# Reshaping a minibinder against a Caulobacteraceae nuclease-domain protein

The target was a Phage-Barnase-EndoU-ColicinE5/D-RelE like nuclease 3 domain-containing protein from Caulobacteraceae, possibly just one domain of it.

Target sequence: MAKYRPLACGPVAVAKVNEAWGLNLPPGNAYFSASAQEHAEDRHPVEFATCVANIDRILQFPEWVERSPNQRDGFALIRRVNLGKDILLVALKIKPDEQGRYIISSTYKVTPHDIETRVSKGYAKPV

The starting minibinder, 81 residues long: SLSEEDKKRLTTVVLAVSMVPNEEVAKEKLEKYLGAETEEGKRLAEIGYKIYKDVHRKAKKEGLSSLADYRRLIKEYLAKN

Backbone model:
């Protein structure tokens, strides 16, 4: 049936998001549905394996937090992995589901320039 | 034997493929991600498939399904083999 089973990805560093953006998000775990995994793989086939293998580290120990004015229903957590060789982003919906889980919508690699641009625009903050 | 680079690469790929419940699909993805068009890639894909099957057998027996559990099982396999 589905190519992937859903993945429980562990706790989200919401305290860092709250501090950065003046929010009051409750504690919760991230959930990566089968369809979201397929979407991320289809859109980002080169880095998908790396993203999944590091997703819990990105969620728990982000180096940047993002809240874009163009996507107010979500936020993102960003971290360097592989000794700084890769910068990975995990996008989540900001409203938890009925079970209190943060739904992962996508994950992919970004460049140092992408981060610099997002910070200069005020869409992302170092934490 | 496996280099530390090969172990890291296997850990990354097998972990990502661990969420694929169908063994035939998992084998195809392992071959694709590890580069089975070369003899070295074929060897790594064969090892990756052995790890995948061992991890799934143990996870089923112990009722485990989290990313952290799969990562631990993969690392245990690589430490013993």

The site combined the target's N-terminal loop and strand, from Ala2 to Cys9, with a helical surface bearing Phe48, Ala49, Val52, Ala53 and the acidic Glu41 and Asp56. All structures and outcomes here were computed from models of the interface, not measured. Each variant was made from the best design so far, called the parent.

## 1. Lysine 29 to isoleucine

Changing binder lysine 29 to isoleucine was predicted to weaken binding greatly. From helix 2, the lysine had rested against target Tyr4 and formed a salt bridge with Glu41, despite the like charge of nearby Lys3. Isoleucine touched only Lys3, so removing the repulsion apparently did not repay the lost interactions.

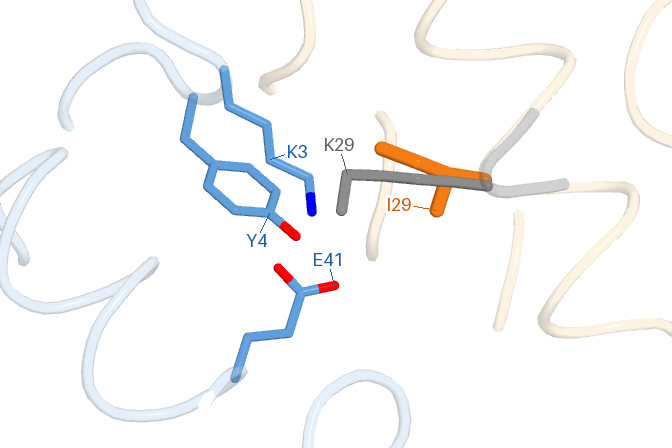
Lysine 29 to isoleucine, with the old side chain in gray, the new in orange, and target Lys3, Tyr4 and Glu41 in blue. These views use one predicted model apiece and draw its polar contacts as dashes; the discussion ignores those that don't recur across predictions.

## 2. Valine 20 to tyrosine

With valine 20 changed to tyrosine, the variant was predicted to bind more weakly. This residue, in the loop after binder helix 1, kept its contact with target Tyr4, reached Lys3 and hydrogen-bonded to Glu41. Its neighbor Met19, however, shifted from target Leu7 to Phe48 and Val52, suggesting that the ring disturbed the loop's fit.

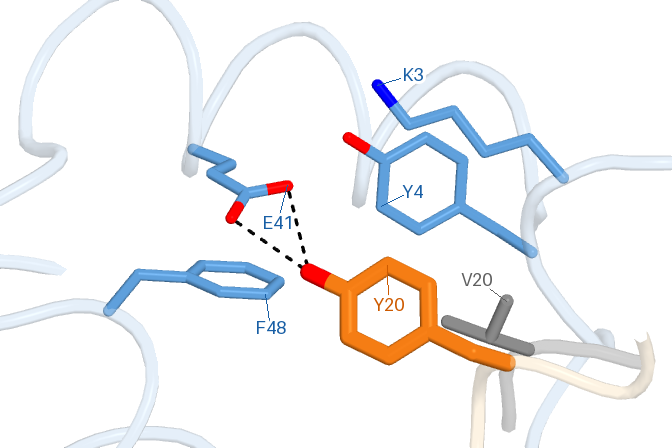
Valine 20 to tyrosine, with target Lys3, Tyr4, Glu41 and Phe48.

## 3. Threonine 12 to alanine

Threonine 12 to alanine, in binder helix 1, left predicted binding about the same. Threonine had sat against target Ala49 and Ala53, which alanine only grazed, so its hydroxyl and extra methyl seemed to contribute little. The parent was kept.

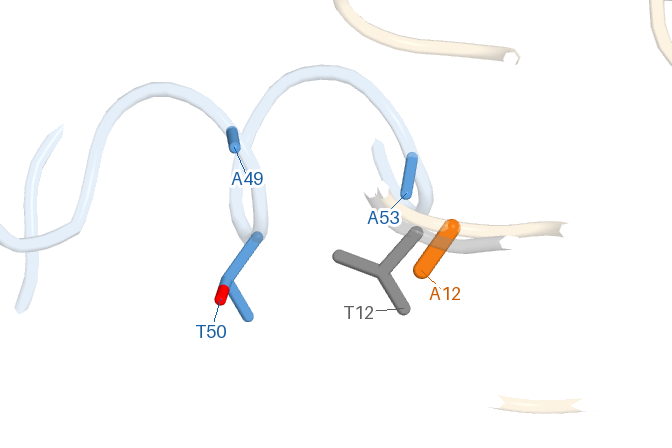
Threonine 12 to alanine, opposite target Ala49, Thr50 and Ala53.

## 4. Valine 20 to glutamine

Weaker binding was predicted for valine 20 to glutamine. Both side chains lay against target Tyr4, and the contacts did not explain the difference. A flexible, polar residue may have suited that ring less well than compact valine.

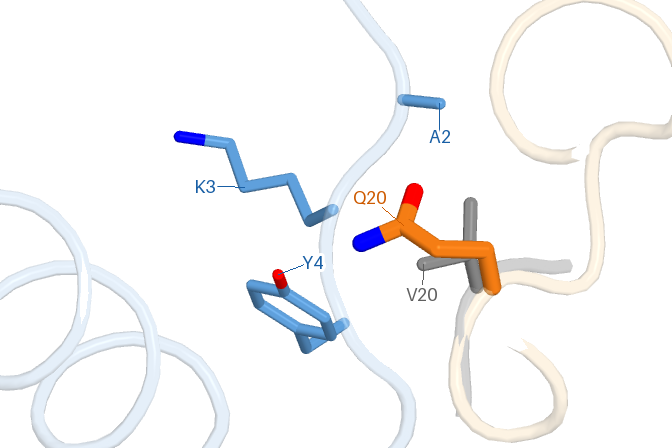
Valine 20 to glutamine, beside target Ala2, Lys3 and Tyr4.

## 5. Tyrosine 70 to arginine

Changing tyrosine 70 to arginine in binder helix 4 made little difference to predicted binding, and was not kept. Tyrosine had only brushed target Arg5. Arginine placed a like charge near it, apparently without much net cost.

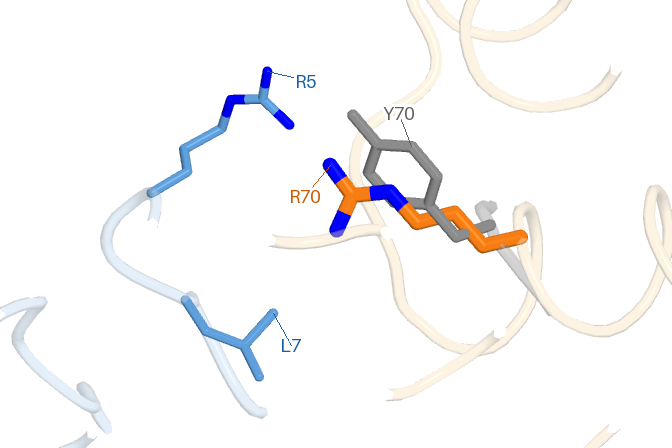
Tyrosine 70 to arginine, near target Arg5 and Leu7.

## 6. Proline 21 to lysine

Proline 21 to lysine was predicted to strengthen binding, and this variant became the parent. The loop proline had touched target Tyr4; lysine lay along Tyr4 and Arg5 and made a backbone-to-backbone hydrogen bond with Lys3. Proline lacks an amide hydrogen and restricts the chain, so the gain plausibly came from freeing the backbone to pair. Elsewhere, binder Leu67 gained a backbone bond with target Ala8.

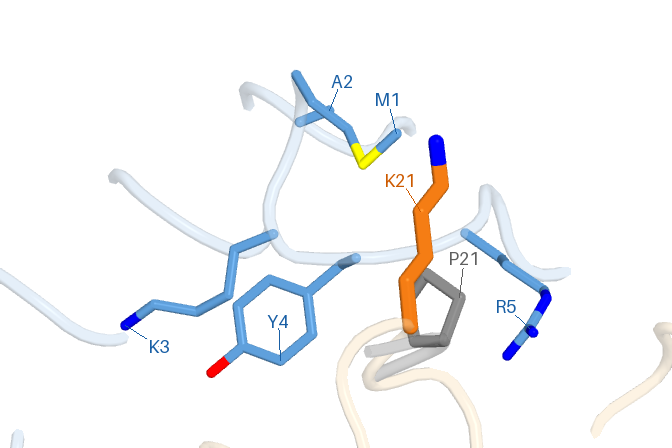
Proline 21 to lysine, alongside target Met1 through Arg5.

## 7. Alanine 16 to methionine and arginine 71 to glutamate

Together, alanine 16 to methionine and arginine 71 to glutamate were predicted to weaken binding sharply. In helix 1, methionine extended alanine's contact with target Ala49 to Phe48 and Val52. In helix 4, glutamate paired with target Arg57 but gave up arginine's salt bridge to Asp56 and hydrogen bond to the Ala53 backbone. Either crowding or those lost bonds could have been responsible.

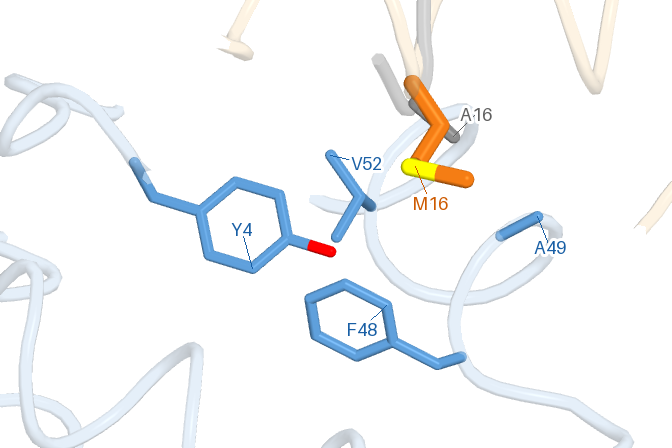
Alanine 16 to methionine, among target Tyr4, Phe48, Ala49 and Val52.

## 8. Lysine 29 to arginine

The lysine 29 to arginine variant was predicted to bind more weakly. Arginine preserved the salt bridge to target Glu41 and the parent's hydrogen bond to Tyr4, so its own contacts offered no clear cause. Binder Thr12 lost touch with target Ala53, hinting that the larger charged group shifted the fit.

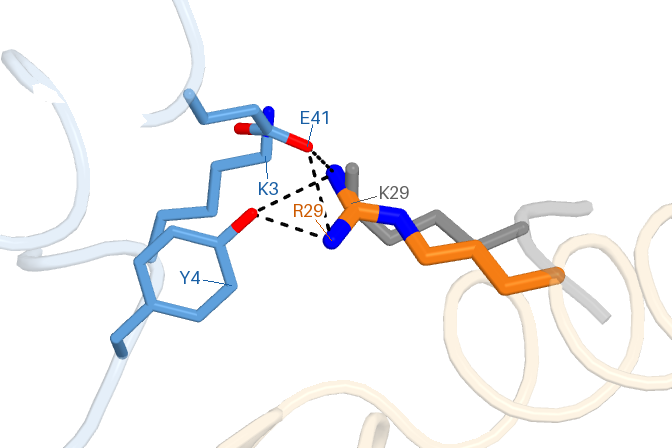
Lysine 29 to arginine, with target Lys3, Tyr4 and Glu41.

## 9. Arginine 71 to serine

Changing arginine 71 to serine was predicted to weaken binding. The salt bridge to target Asp56 and the bond to the Ala53 backbone disappeared, and the short serine found no lasting partner. Arginine's reach and charge probably both mattered, which could also explain part of the loss in variant 7.

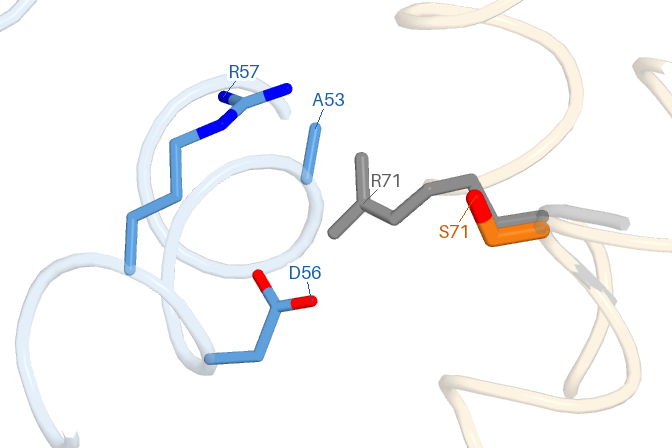
Arginine 71 to serine, opposite target Ala53, Asp56 and Arg57.

## 10. Valine 20 to serine

For valine 20 to serine, the prediction was weaker binding. The backbone still bonded to target Arg5, but the contact with Tyr4 was gone, and binder Met19 and Lys21 also came away from that ring. Valine's nonpolar branches apparently helped seat the whole loop.

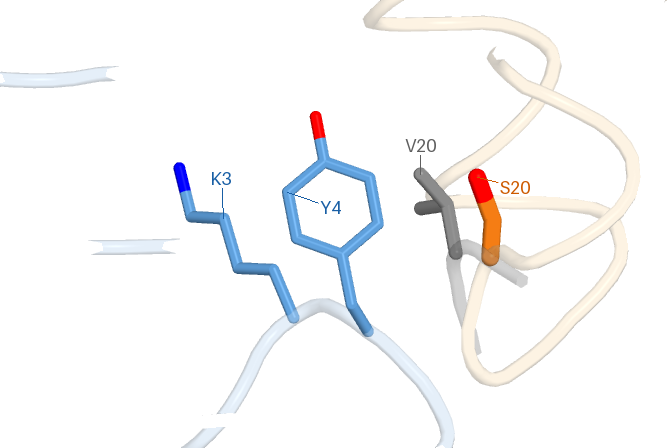
Valine 20 to serine, beside target Lys3 and Tyr4.

## 11. Histidine 56 to asparagine

With histidine 56 changed to asparagine in binder helix 3, the variant was predicted to bind much more tightly and became the parent. Both residues hydrogen-bonded to target Arg5, so that contact alone did not explain the gain. The smaller amide may have accommodated Arg5 better: binder Ser18 gained a backbone hydrogen bond to it, while Thr12 and Ala16 settled against target Ala49 and Val52, respectively.

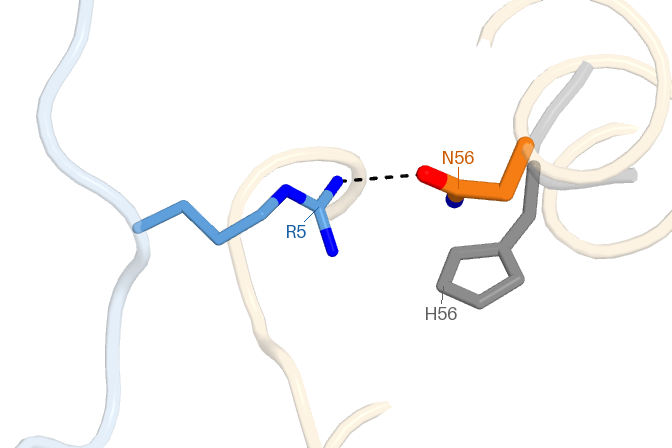
Histidine 56 to asparagine, next to target Arg5.

## 12. Methionine 19 to proline and serine 66 to threonine

Two loop changes, methionine 19 to proline and serine 66 to threonine, were predicted to strengthen binding, and both were carried forward. Proline retained methionine's backbone bond with target Arg5 and its contact with Leu7, perhaps while stiffening the loop. Threonine rested on target Ala8, which serine had only skimmed. Neither change was tested alone, so the credit could not be divided.

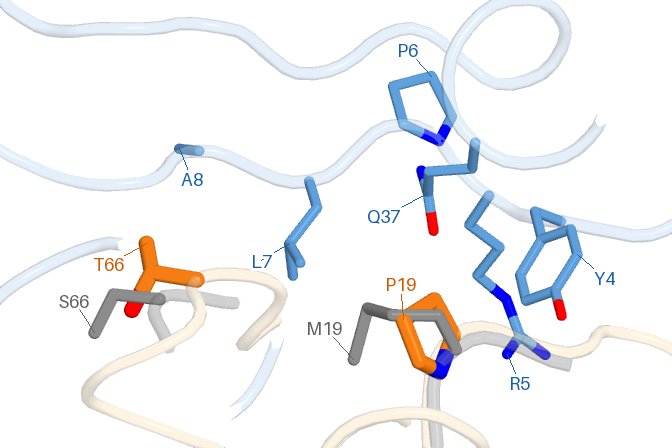
Methionine 19 to proline and serine 66 to threonine, with target Tyr4 through Ala8 and Gln37.

## 13. Serine 65 to threonine

Predicted binding was essentially unchanged by serine 65 to threonine, and the parent stayed. Either loop residue made only glancing contact with target Pro6, Leu7 and Ala8, presumably leaving the added methyl little to do.

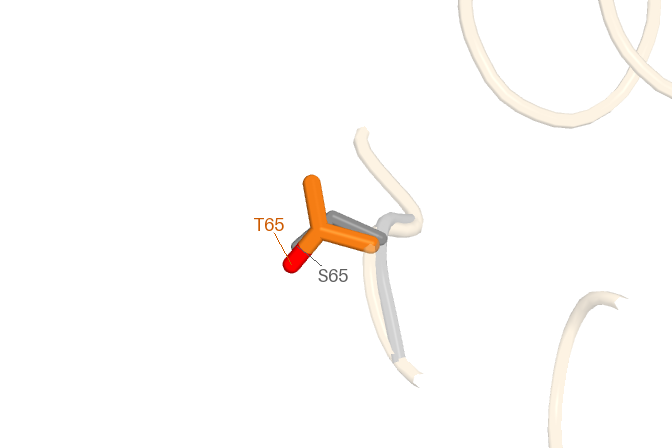
Serine 65 to threonine, with no target residue close enough to be drawn.

## 14. Lysine 21 to tyrosine

The lysine 21 to tyrosine variant was predicted to bind about as tightly as the parent, which was retained. Tyrosine lost the contact with target Ala2 but kept those with Tyr4 and Arg5, along with the backbone bond to Lys3. That such different side chains served equally supported a mainly backbone role here.

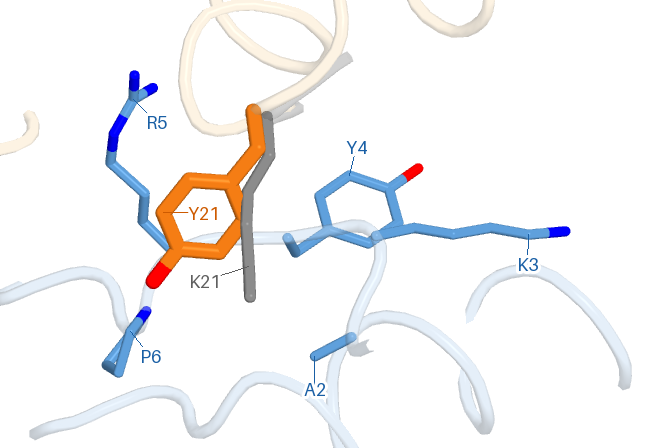
Lysine 21 to tyrosine, alongside target Ala2 through Pro6.

## 15. Threonine 12 to phenylalanine

Threonine 12 to phenylalanine was predicted to weaken binding severely. The ring kept threonine's contact with target Ala53 but not Ala49. Binder Ala16 also left target Val52, and binder Tyr33 lost its hydrogen bond to target Glu41. Since alanine had been tolerated, the likely problem was bulk between closely apposed helices.

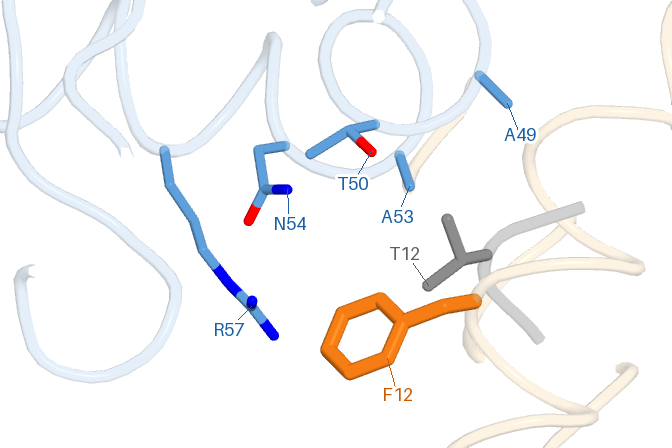
Threonine 12 to phenylalanine, facing target Ala49, Thr50, Ala53, Asn54 and Arg57.

## 16. Valine 20 to phenylalanine

With valine 20 changed to phenylalanine, the design was predicted to bind far more weakly. The ring touched target Lys3 as well as Tyr4, but the backbone bond to Arg5 was lost, and binder Lys21 and Lys29 no longer leaned on Tyr4. Like tyrosine, it seemed too large for this spot.

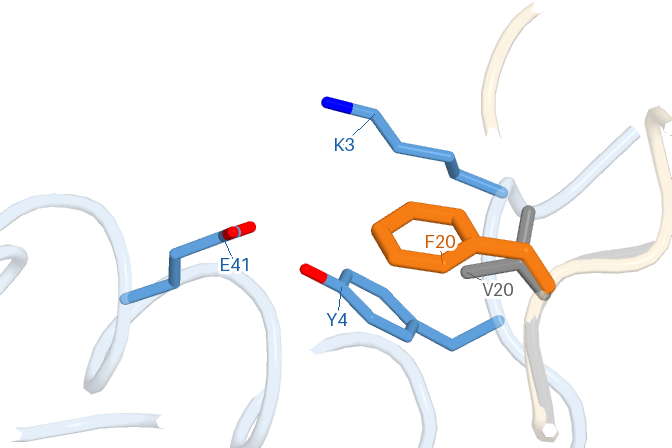
Valine 20 to phenylalanine, with target Lys3, Tyr4 and Glu41.

## 17. Lysine 8 to threonine and threonine 66 to leucine

Combining lysine 8 to threonine with threonine 66 to leucine had no clear effect on predicted binding, and neither was kept. In helix 1, position 8 lost only a marginal contact with target Asn82. Leucine sat on target Ala8 as threonine had, and a new backbone bond from binder Ser65 to Ala8 brought no evident net benefit.

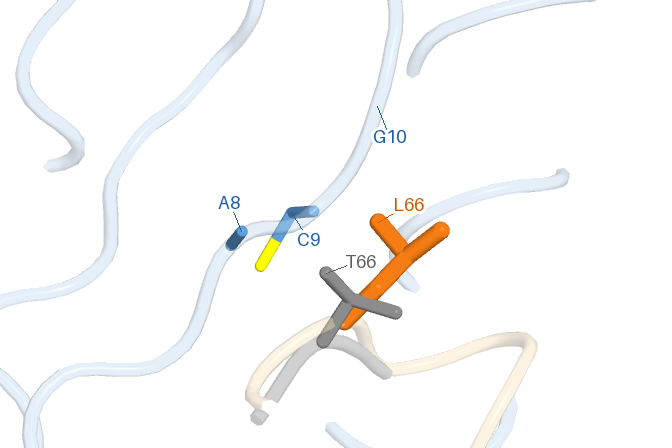
Threonine 66 to leucine, near target Ala8, Cys9 and Gly10.

## 18. Leucine 15 to tryptophan and proline 19 to tyrosine

Much weaker binding was predicted for leucine 15 to tryptophan together with proline 19 to tyrosine. In the parent, the helix 1 leucine met target Ala53, while proline engaged Arg5 and Leu7. The variant could not be placed reliably on the target, so its contacts were unknown. Crowding by either ring was a possible cause.

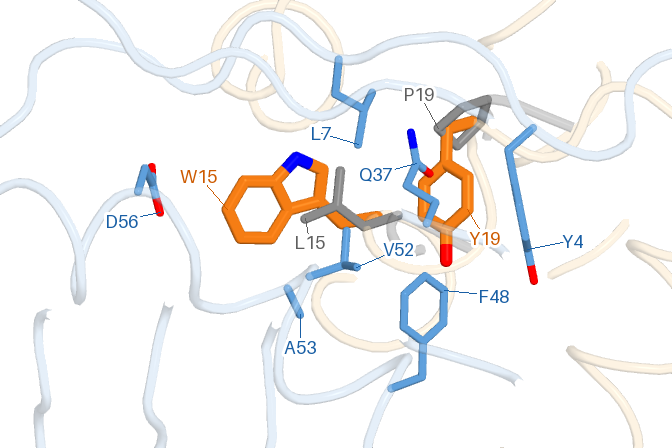
Leucine 15 to tryptophan and proline 19 to tyrosine, with target residues including Tyr4, Leu7, Phe48, Val52 and Ala53.

## 19. Threonine 66 to isoleucine

Threonine 66 to isoleucine left predicted binding much as it was, and the parent stood. Threonine's contact with target Ala8 gave way to light touches on Leu7 and Ala8. New contacts nearby may have compensated: binder Leu64 met target Pro6 and Tyr31, and binder Ser65 formed a backbone bond with Pro6.

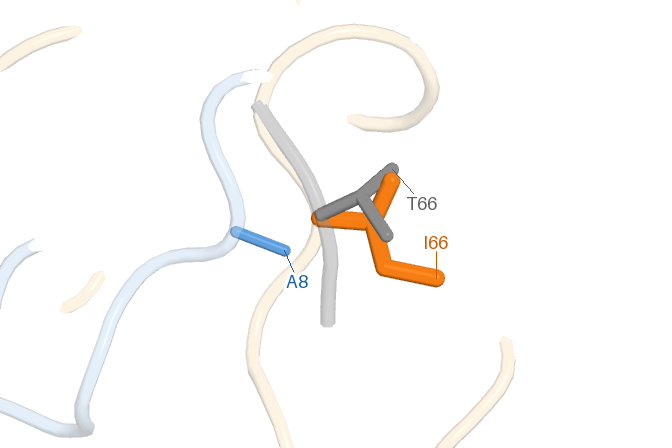
Threonine 66 to isoleucine, beside target Ala8.

## The resulting design and what the target favored

The best design was variant 12, predicted to bind much more tightly than the start, with a confidently modelled interface. It carried methionine 19 to proline, proline 21 to lysine, histidine 56 to asparagine and serine 66 to threonine.

Final sequence: SLSEEDKKRLTTVVLAVSPVKNEEVAKEKLEKYLGAETEEGKRLAEIGYKIYKDVNRKAKKEGLSTLADYRRLIKEYLAKN

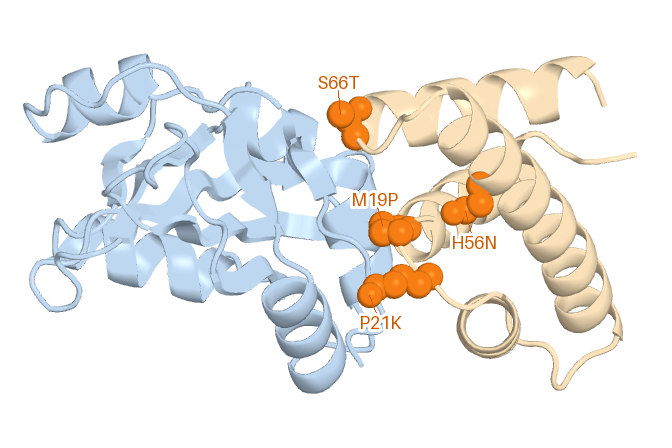
The whole final complex, with the target in pale blue, the binder in pale orange and the side chains that differ from the start as orange spheres.

The predictions favored a binder whose loop at positions 19 to 21 paired its backbone with target Lys3 and Arg5. Position 20 was best served by compact, nonpolar valine against target Tyr4, while position 21 accepted lysine or tyrosine, both able to donate a backbone hydrogen bond. Asparagine at 56 was strongly preferred to histidine beside target Arg5. Proline at 19 and threonine at 66 were favored as a pair, though 66 also tolerated larger aliphatic residues. Binder Leu67 and Tyr70 covered target Leu7.

On the target's helical face, the models favored a small residue at binder position 12, with Leu15 and Ala16 completing the nonpolar contact. Binder Lys29 and Tyr33 engaged target Glu41, and binder Arg71 engaged target Asp56. The predictions argued against removing either positive charge, or even exchanging that lysine for arginine. They also disfavored proline at 21, polar replacements at 20, and aromatic rings at 12 or 20, or at 15 and 19 together.